Target, a bacterial VapC family toxin of a type II toxin-antitoxin system: MIIDTSAIVAIVKGEPDAEALLVTMRDAESLRMPTPNALELSIVLGPGRLDRLMDLLQQLGIRLIDFTHQHLLVAQHAHATYGRGSGSKAKLDFGDCMVYALAKVLDEPLLFKGDDFAHTDITPAR

Starting binder, a nanobody: QVQLQESGGGLVQPGGSLRLSCAASGTGSGLIFMGWYRQAPGKERELVASIVSGVFINYAESVEGRFTISRDNVKNTLYLQMNSLKPEDTAMYYCRDMWTGSWGQGTQVTVSS

Here is the predicted structure of the unmutated complex.
Amino acid sequence: MIIDTSAIVAIVKGEPDAEALLVTMRDAESLRMPTPNALELSIVLGPGRLDRLMDLLQQLGIRLIDFTHQHLLVAQHAHATYGRGSGSKAKLDFGDCMVYALAKVLDEPLLFKGDDFAHTDITPAR
Amino acid sequence: QVQLQESGGGLVQPGGSLRLSCAASGTGSGLIFMGWYRQAPGKERELVASIVSGVFINYAESVEGRFTISRDNVKNTLYLQMNSLKPEDTAMYYCRDMWTGSWGQGTQVTVSS
Repeated sequence: MIIDTSAIVAIVKGEPDAEALLVTMRDAESLRMPTPNALELSIVLGPGRLDRLMDLLQQLGIRLIDFTHQHLLVAQHAHATYGRGSGSKAKLDFGDCMVYALAKVLDEPLLFKGDDFAHTDITPAR
Repeated sequence: QVQLQESGGGLVQPGGSLRLSCAASGTGSGLIFMGWYRQAPGKERELVASIVSGVFINYAESVEGRFTISRDNVKNTLYLQMNSLKPEDTAMYYCRDMWTGSWGQGTQVTVSS
């Protein structure tokens, strides 16, 4: 299962669906996130909490996966197909394309919050 | 499975204080993904406060500045310090392990003149 930054933000912010996200993560055999999306999380949550964020990712059992050239090629195609200005309803942003790429390369479902990926060919984890 | 047992509820006058405790035992999140909830008569359960990884703390707007969530990992106990209590804080209060989905039995808080 690939984890989008939106799922972690929901848990940290105590949003109404935080518990459903936690249960989905608990029941998964594996949890992975691309290294750039971990950087995105640290930017969104602020630099004063970096060590606590890394502890949280470890406590959740999330493995960080290096973003490779293969992932780049998939992310570029995802942006052309689903990015802002593509005409797609998905309107994937910079971080979305990278987590999309890992999910496609590994052929795994994606855990996310909201509608960002609902208009893509990604298999949702919930 | 984790067992959760709340205590510290009671009857208190408006403006008073209470400290709720939730003792955890068995297999759970290790107090990593914890919350306090409340249910007033005729209402749905609502999140009051959450603590994630000991440092990511959130409060319902109605209790922010008055309530403080904390934990003691040595005692394996979650706390809710409730100050400046109002009649609208009257509810059954529940501890939850969000990782396991487990609930405590609840402790009643009644704020009345």

The site was largely helical. Target Ile11, Val12, Leu22, Leu56 and Leu60 supplied hydrophobic surface, accompanied by polar Lys13, Glu19, Arg26, Arg52 and Gln59 and by loop residues Gly14 and Arg49. Both chains are numbered sequentially, without an antibody scheme. All structures and binding outcomes were computed, and none was measured. Each variant was compared with the parent sequence, the best design up to that point.

## F56Y

In CDR2, binder Phe56 lay against target Val12, Arg49, Arg52 and Leu56. The F56Y form was predicted to perform on a par with the parent sequence and was not retained. Tyrosine kept these contacts except Arg52, while binder Val52 lost target Leu56. The added hydroxyl apparently offered no net benefit.

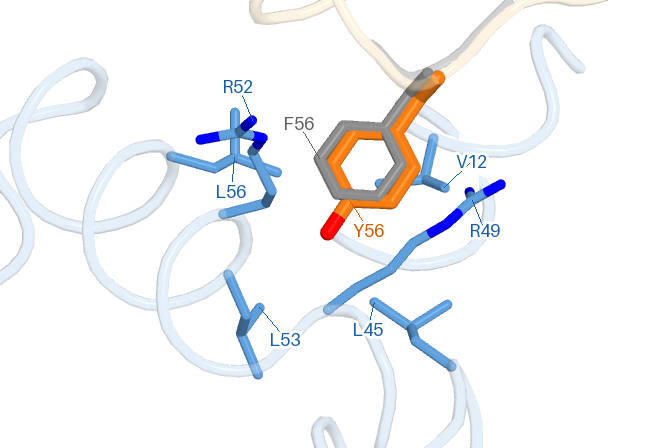
F56Y near target Val12, Arg49, Arg52 and Leu56, with the old side chain gray, the new one orange and target residues blue. Here and below, any dashes link polar atoms that lie close in one sampled model; the text counts only contacts that most of the models share.

## S50K

Binder Ser50, in CDR2, only grazed target Gly14. The variant was dropped, as its predicted binding was far worse. No reliable pose emerged; a long, charged lysine may not fit so near the target backbone.

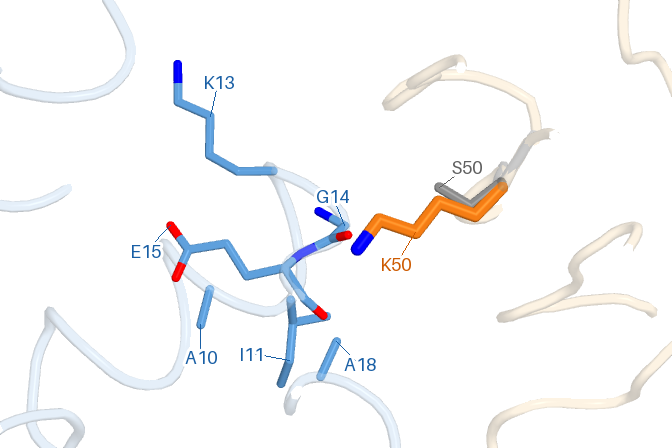
S50K superimposed on the parent pose near target Ile11, Lys13 and Gly14.

## F33N/R96S

Binder Phe33 (CDR1) contacted target Leu22, Leu56 and Leu60, and binder Arg96 (CDR3) formed a salt bridge with target Glu19. The variant was predicted to underperform the parent sequence. It adopted a different pose, with Asn33 hydrogen-bonded to target Gln59 and Ser96 lacking a stable partner. Losing the hydrophobic cover, the charge pair or both could have been responsible.

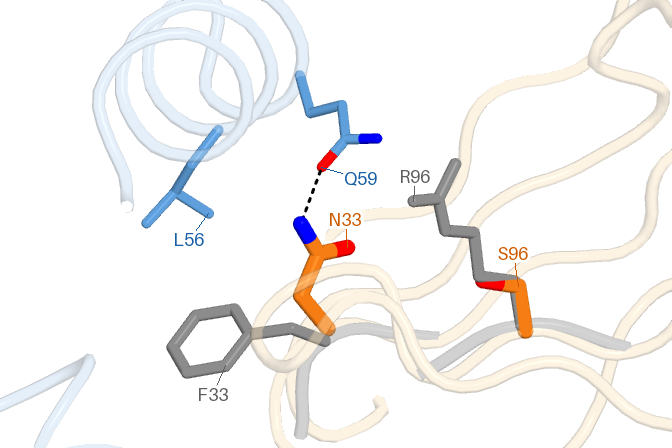
F33N/R96S near target Leu56 and Gln59, with the parent superimposed on the new pose.

## F56W

This mutation enlarged the binder ring that met target Val12, Arg49, Arg52 and Leu56. The variant showed improved predicted binding and became the parent sequence. Trp56 kept those partners and reached target Leu53, suggesting that the indole filled the space more completely. Binder Phe33 gained target Ile11 and the binder Val55 backbone hydrogen-bonded to target Arg49, although binder Ser53 lost target Leu56.

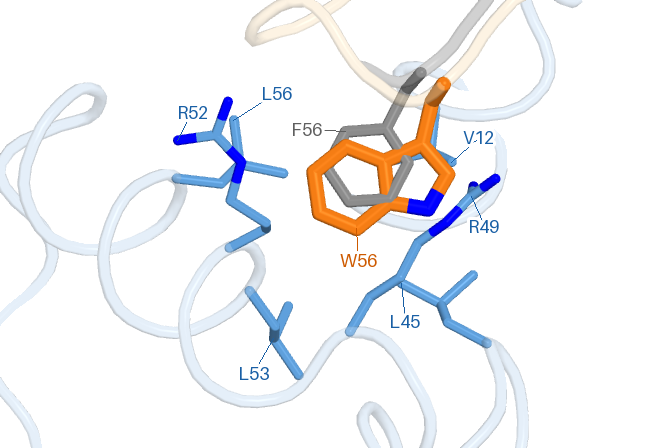
F56W among target Val12, Leu45, Arg49, Arg52, Leu53 and Leu56.

## N58H

Binder Asn58 (CDR2) hydrogen-bonded to the backbone of target Val12 and rested against Lys13. The predicted change in binding was a large decrease. His58 bonded instead to the target Lys13 backbone and touched Lys13 and Gly14. Hydrogen bonds from binder Ser53 to target Gln59 and binder Trp99 to target Arg26 disappeared, as did the contact of binder Trp56 with target Leu56. In this background, histidine seemed to unsettle the wider interface.

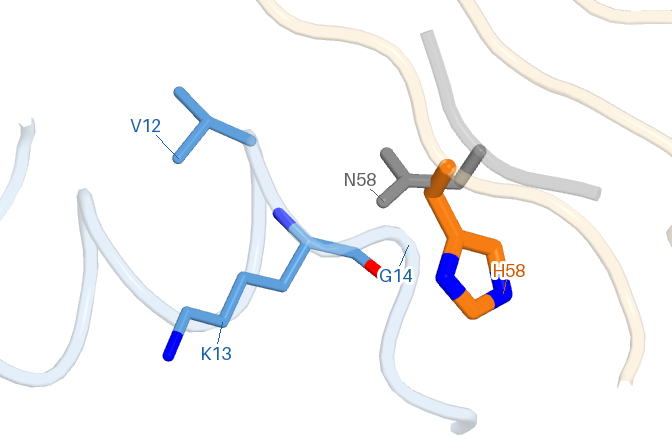
N58H beside target Val12, Lys13 and Gly14.

## N58W/W99E

Binder Asn58, which bonded to the target Val12 backbone, was replaced together with CDR3 Trp99, which lay on target Leu22 and Arg26 and hydrogen-bonded to Arg26 through its backbone. This form was predicted to perform far worse than the parent sequence, and its pose was uncertain. Crowding at position 58 and lost aromatic packing at 99 were both plausible causes.

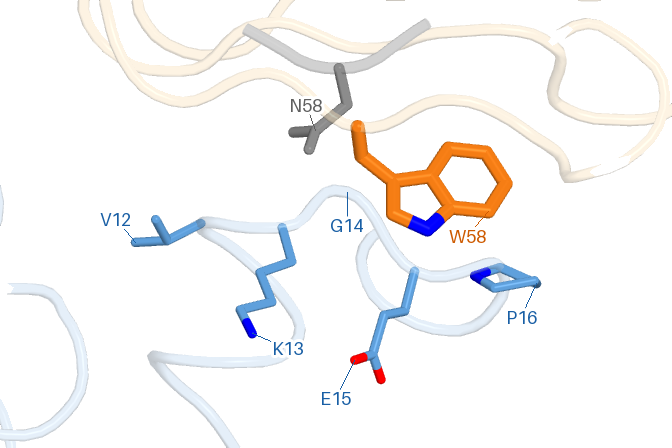
The N58W mutation near target Val12, Lys13 and Gly14.

## I32Y/W99L

Binder Ile32 (CDR1) touched target Gln59, while binder Trp99 covered target Leu22 and Arg26. The variant was discarded, with much poorer binding predicted. It could not be placed reliably. Leucine may have been too small to replace the indole, or tyrosine too bulky at position 32.

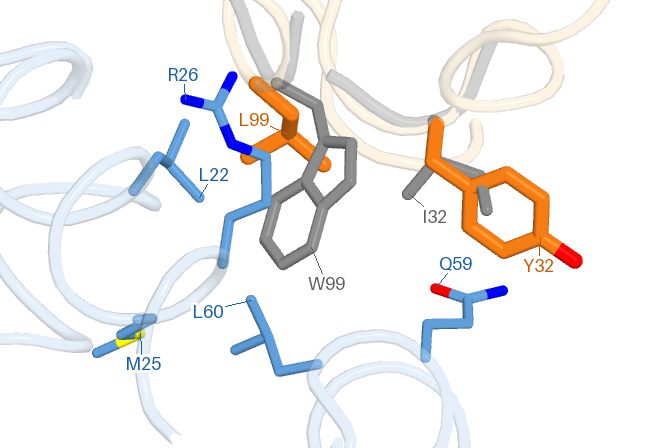
I32Y/W99L superimposed on the parent pose near target Leu22, Arg26, Gln59 and Leu60.

## V52I/S53T

In CDR2, binder Val52 contacted target Leu56, and binder Ser53 hydrogen-bonded to target Gln59. The variant was computed to underperform the parent sequence. The pose shifted, leaving Ile52 only brushing target Ile11 and Leu56, while Thr53 met Leu56 without the Gln59 bond. The binder Phe33 and Val55 interactions gained with F56W were also lost. Two added methyl groups together may have displaced the loop.

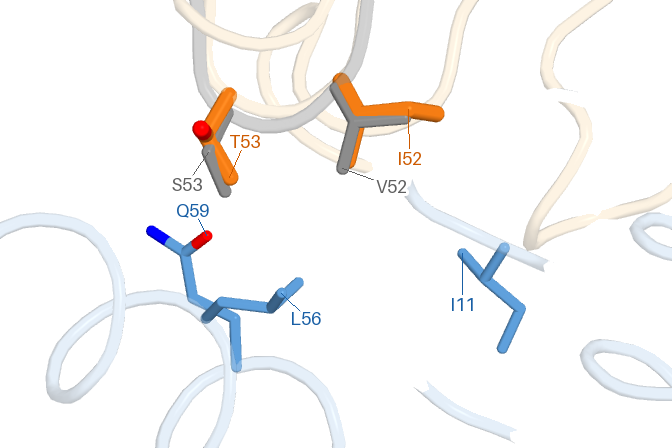
V52I/S53T near target Ile11, Leu56 and Gln59.

## S53G

This mutation removed the binder side chain that hydrogen-bonded to target Gln59. The variant showed essentially unchanged predicted binding, and the parent sequence was kept. Gly53 made only marginal contact with target Arg52, while binder Trp99 gained target Leu60. The serine bond thus appeared dispensable or readily offset.

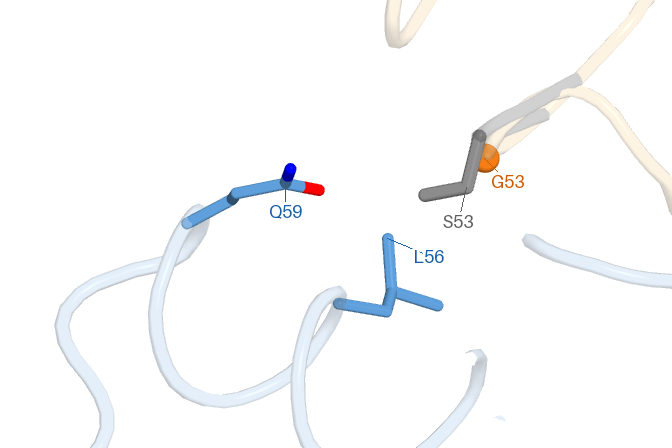
S53G near target Leu56 and Gln59.

## F33S/V55S

Binder Phe33 spanned target Ile11, Leu22, Leu56 and Leu60; binder Val55 (CDR2) lay on target Arg52, its backbone bonded to Arg49. The computed effect on binding was a decrease. Ser55 preserved both interactions, but Ser33 scarcely reached target Leu22. Binder Ser53 and Trp99 picked up target Leu56 and Leu60, respectively. The missing ring was the likelier cause, though it was not tested alone.

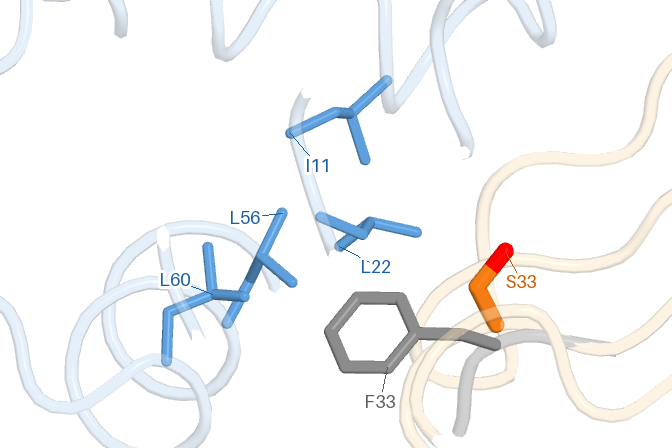
The F33S mutation facing target Ile11, Leu22, Leu56 and Leu60.

## V55Y/N58H

Binder Val55 engaged target Arg49 and Arg52, and binder Asn58 engaged target Val12 and Lys13. The V55Y/N58H form was predicted to perform better and became the parent sequence. Tyr55 lay against both arginines and hydrogen-bonded to Arg49, while His58 again bonded to the target Lys13 backbone. Binder Trp56 exchanged target Arg49 for Leu45, and binder Phe33 and Val52 lost target Ile11 and Leu56, respectively. Because N58H alone had been strongly unfavorable, tyrosine probably supplied the gain or made histidine acceptable. Aromatic rings generally pair well with arginine's flat, charged group.

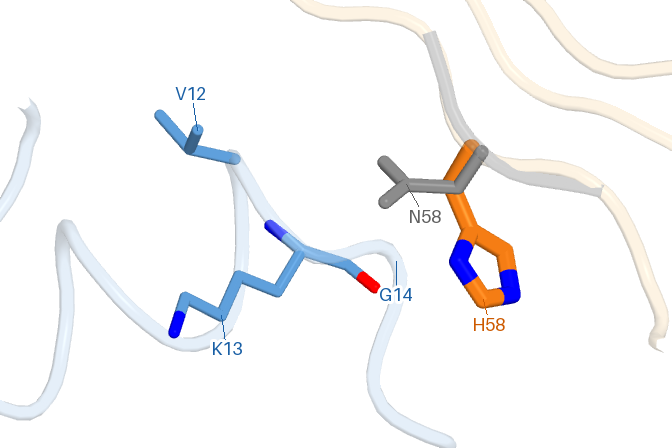
The N58H mutation of V55Y/N58H beside target Val12, Lys13 and Gly14.

## I32V/F33R

Binder Ile32 touched target Gln59, and binder Phe33 covered target Leu22, Leu56 and Leu60. The variant was rejected, as far weaker binding was predicted. Val32 reached target Gln59 and Leu60, but Arg33 retained only Leu22. Binder Tyr55 gained a hydrogen bond to target Asp55, whereas binder Val52, His58 and Arg96 each lost packing. A charge among the leucines was the likelier liability.

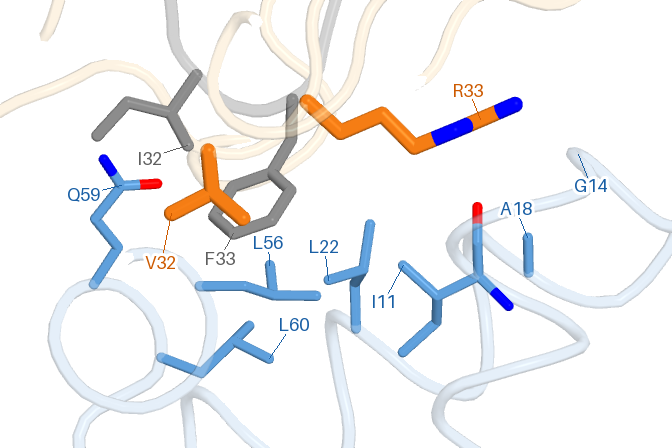
I32V/F33R near target Leu22, Leu56, Gln59 and Leu60.

## Y55Q/W56V

Binder Tyr55 engaged target Arg49 and Arg52, and binder Trp56 contacted target Val12, Leu45, Arg52 and Leu56. The variant was predicted to fall far short of the parent sequence. The nanobody docked differently, with Gln55 hydrogen-bonded to target Glu19 and Arg26 and Val56 against target Gln59 and Leu60. Removing both rings probably left CDR2 unable to hold its original position.

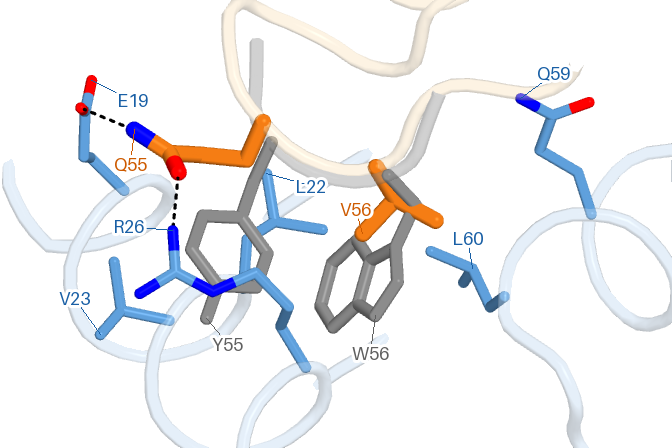
Y55Q/W56V near target Glu19, Arg26, Gln59 and Leu60, with the parent superimposed on the new pose.

## Y55F/R96S

Binder Tyr55 hydrogen-bonded to target Arg49, and binder Arg96 paired with target Glu19. The variant showed greatly reduced predicted binding and had no dependable pose. A hydroxyl and a positive charge were removed together, so their contributions could not be separated.

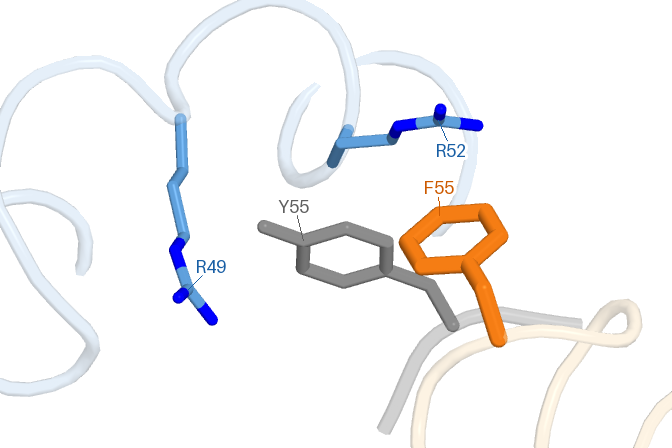
The Y55F mutation superimposed on the parent pose near target Arg49 and Arg52.

## F33Y/Y55F

A hydroxyl was added to binder Phe33, which faced target Leu22, Leu56 and Leu60, and removed from binder Tyr55, which bonded to target Arg49. Predicted binding decreased sharply. Tyr33 kept only Leu22, and Phe55 lay on target Arg49 and Arg52 without the hydrogen bond. Binder Arg96 and Met98 also lost packing against target Glu19. The leucine patch may have disfavored a polar group, although Y55F could also have contributed.

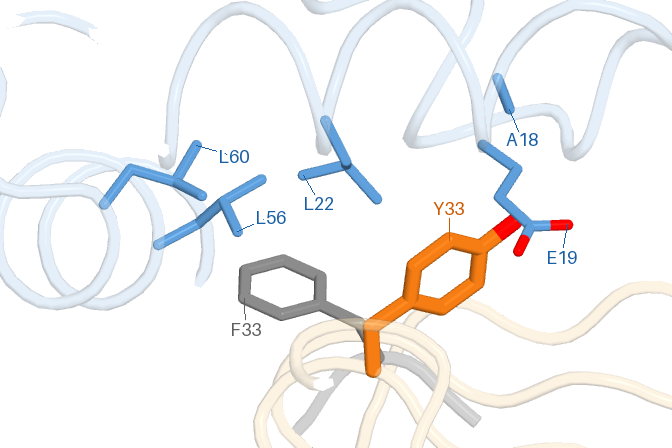
The F33Y mutation near target Glu19, Leu22, Leu56 and Leu60.

## V52W

Binder Val52 rested against target Ile11. The V52W form was predicted to perform far worse than the parent sequence. Trp52 contacted target Ile11 and Ala18, but binder Trp56 lost target Leu45 and regained Arg49. Binder His58 switched its hydrogen bonding from the target Lys13 backbone to those of Val12 and Gly14. The indole was probably too large, pushing its neighbors out of place.

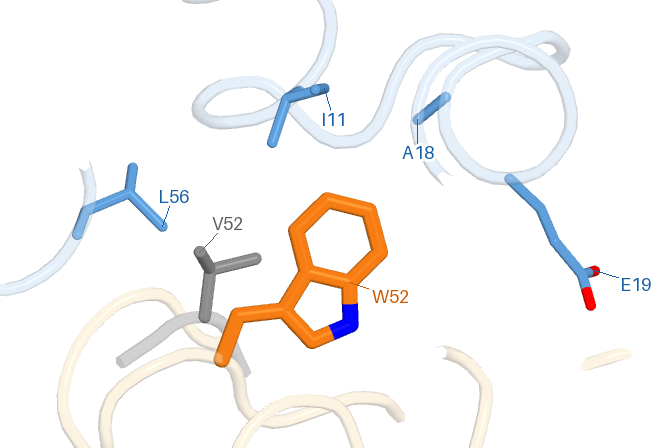
V52W near target Ile11, Ala18, Glu19 and Leu56.

## V52I/G101L

Binder Val52 touched target Ile11, whereas CDR3 Gly101 had no persistent target contact. The variant was kept as the parent sequence, with better binding predicted. Ile52 remained on Ile11, and Leu101 reached target Glu19 and Val23. Binder Phe33 exchanged target Leu56 for Gln59, while binder Ser53 regained Leu56. The added CDR3 packing was a plausible source of the gain, but neither mutation was tested alone.

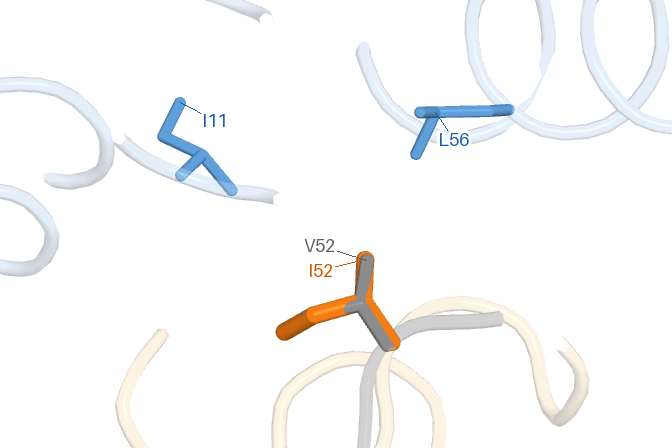
The V52I mutation near target Ile11 and Leu56.

## Resulting design

The best design carried V52I/V55Y/F56W/N58H/G101L. Its predicted binding was far better than that of the starting nanobody, and its interface was modelled with confidence.

Sequence: QVQLQESGGGLVQPGGSLRLSCAASGTGSGLIFMGWYRQAPGKERELVASIISGYWIHYAESVEGRFTISRDNVKNTLYLQMNSLKPEDTAMYYCRDMWTLSWGQGTQVTVSS

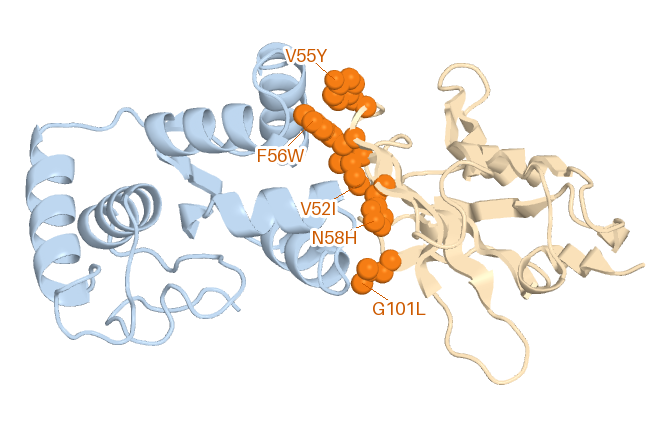
The whole complex, with the target pale blue, the binder pale orange and side chains differing from the start as orange spheres.

The predictions favored aromatic side chains at several binder positions: Phe33 over target Leu22 and Leu60, Tyr55 against target Arg49 and Arg52, Trp56 by target Val12, Leu45 and Arg52, and Trp99 on target Leu22 and Arg26. Only Trp56 was supported by a single mutation, and the Tyr55 hydrogen bond did not persist in the last model. Favored designs also kept binder Arg96 and framework Tyr37 paired with target Glu19, and a modest aliphatic residue at 52 against target Ile11. The best added Leu101 beside target Val23. Binder position 58 suited a hydrogen-bond donor to the target backbone, with histidine favorable only alongside Tyr55, while position 53 tolerated glycine.

The predictions argued against lysine at binder position 50 and tryptophan at 52. On the evidence of paired mutations, they also disfavored polar or charged residues at 33, loss of the Tyr55 hydroxyl, and replacement of Arg96 or Trp99.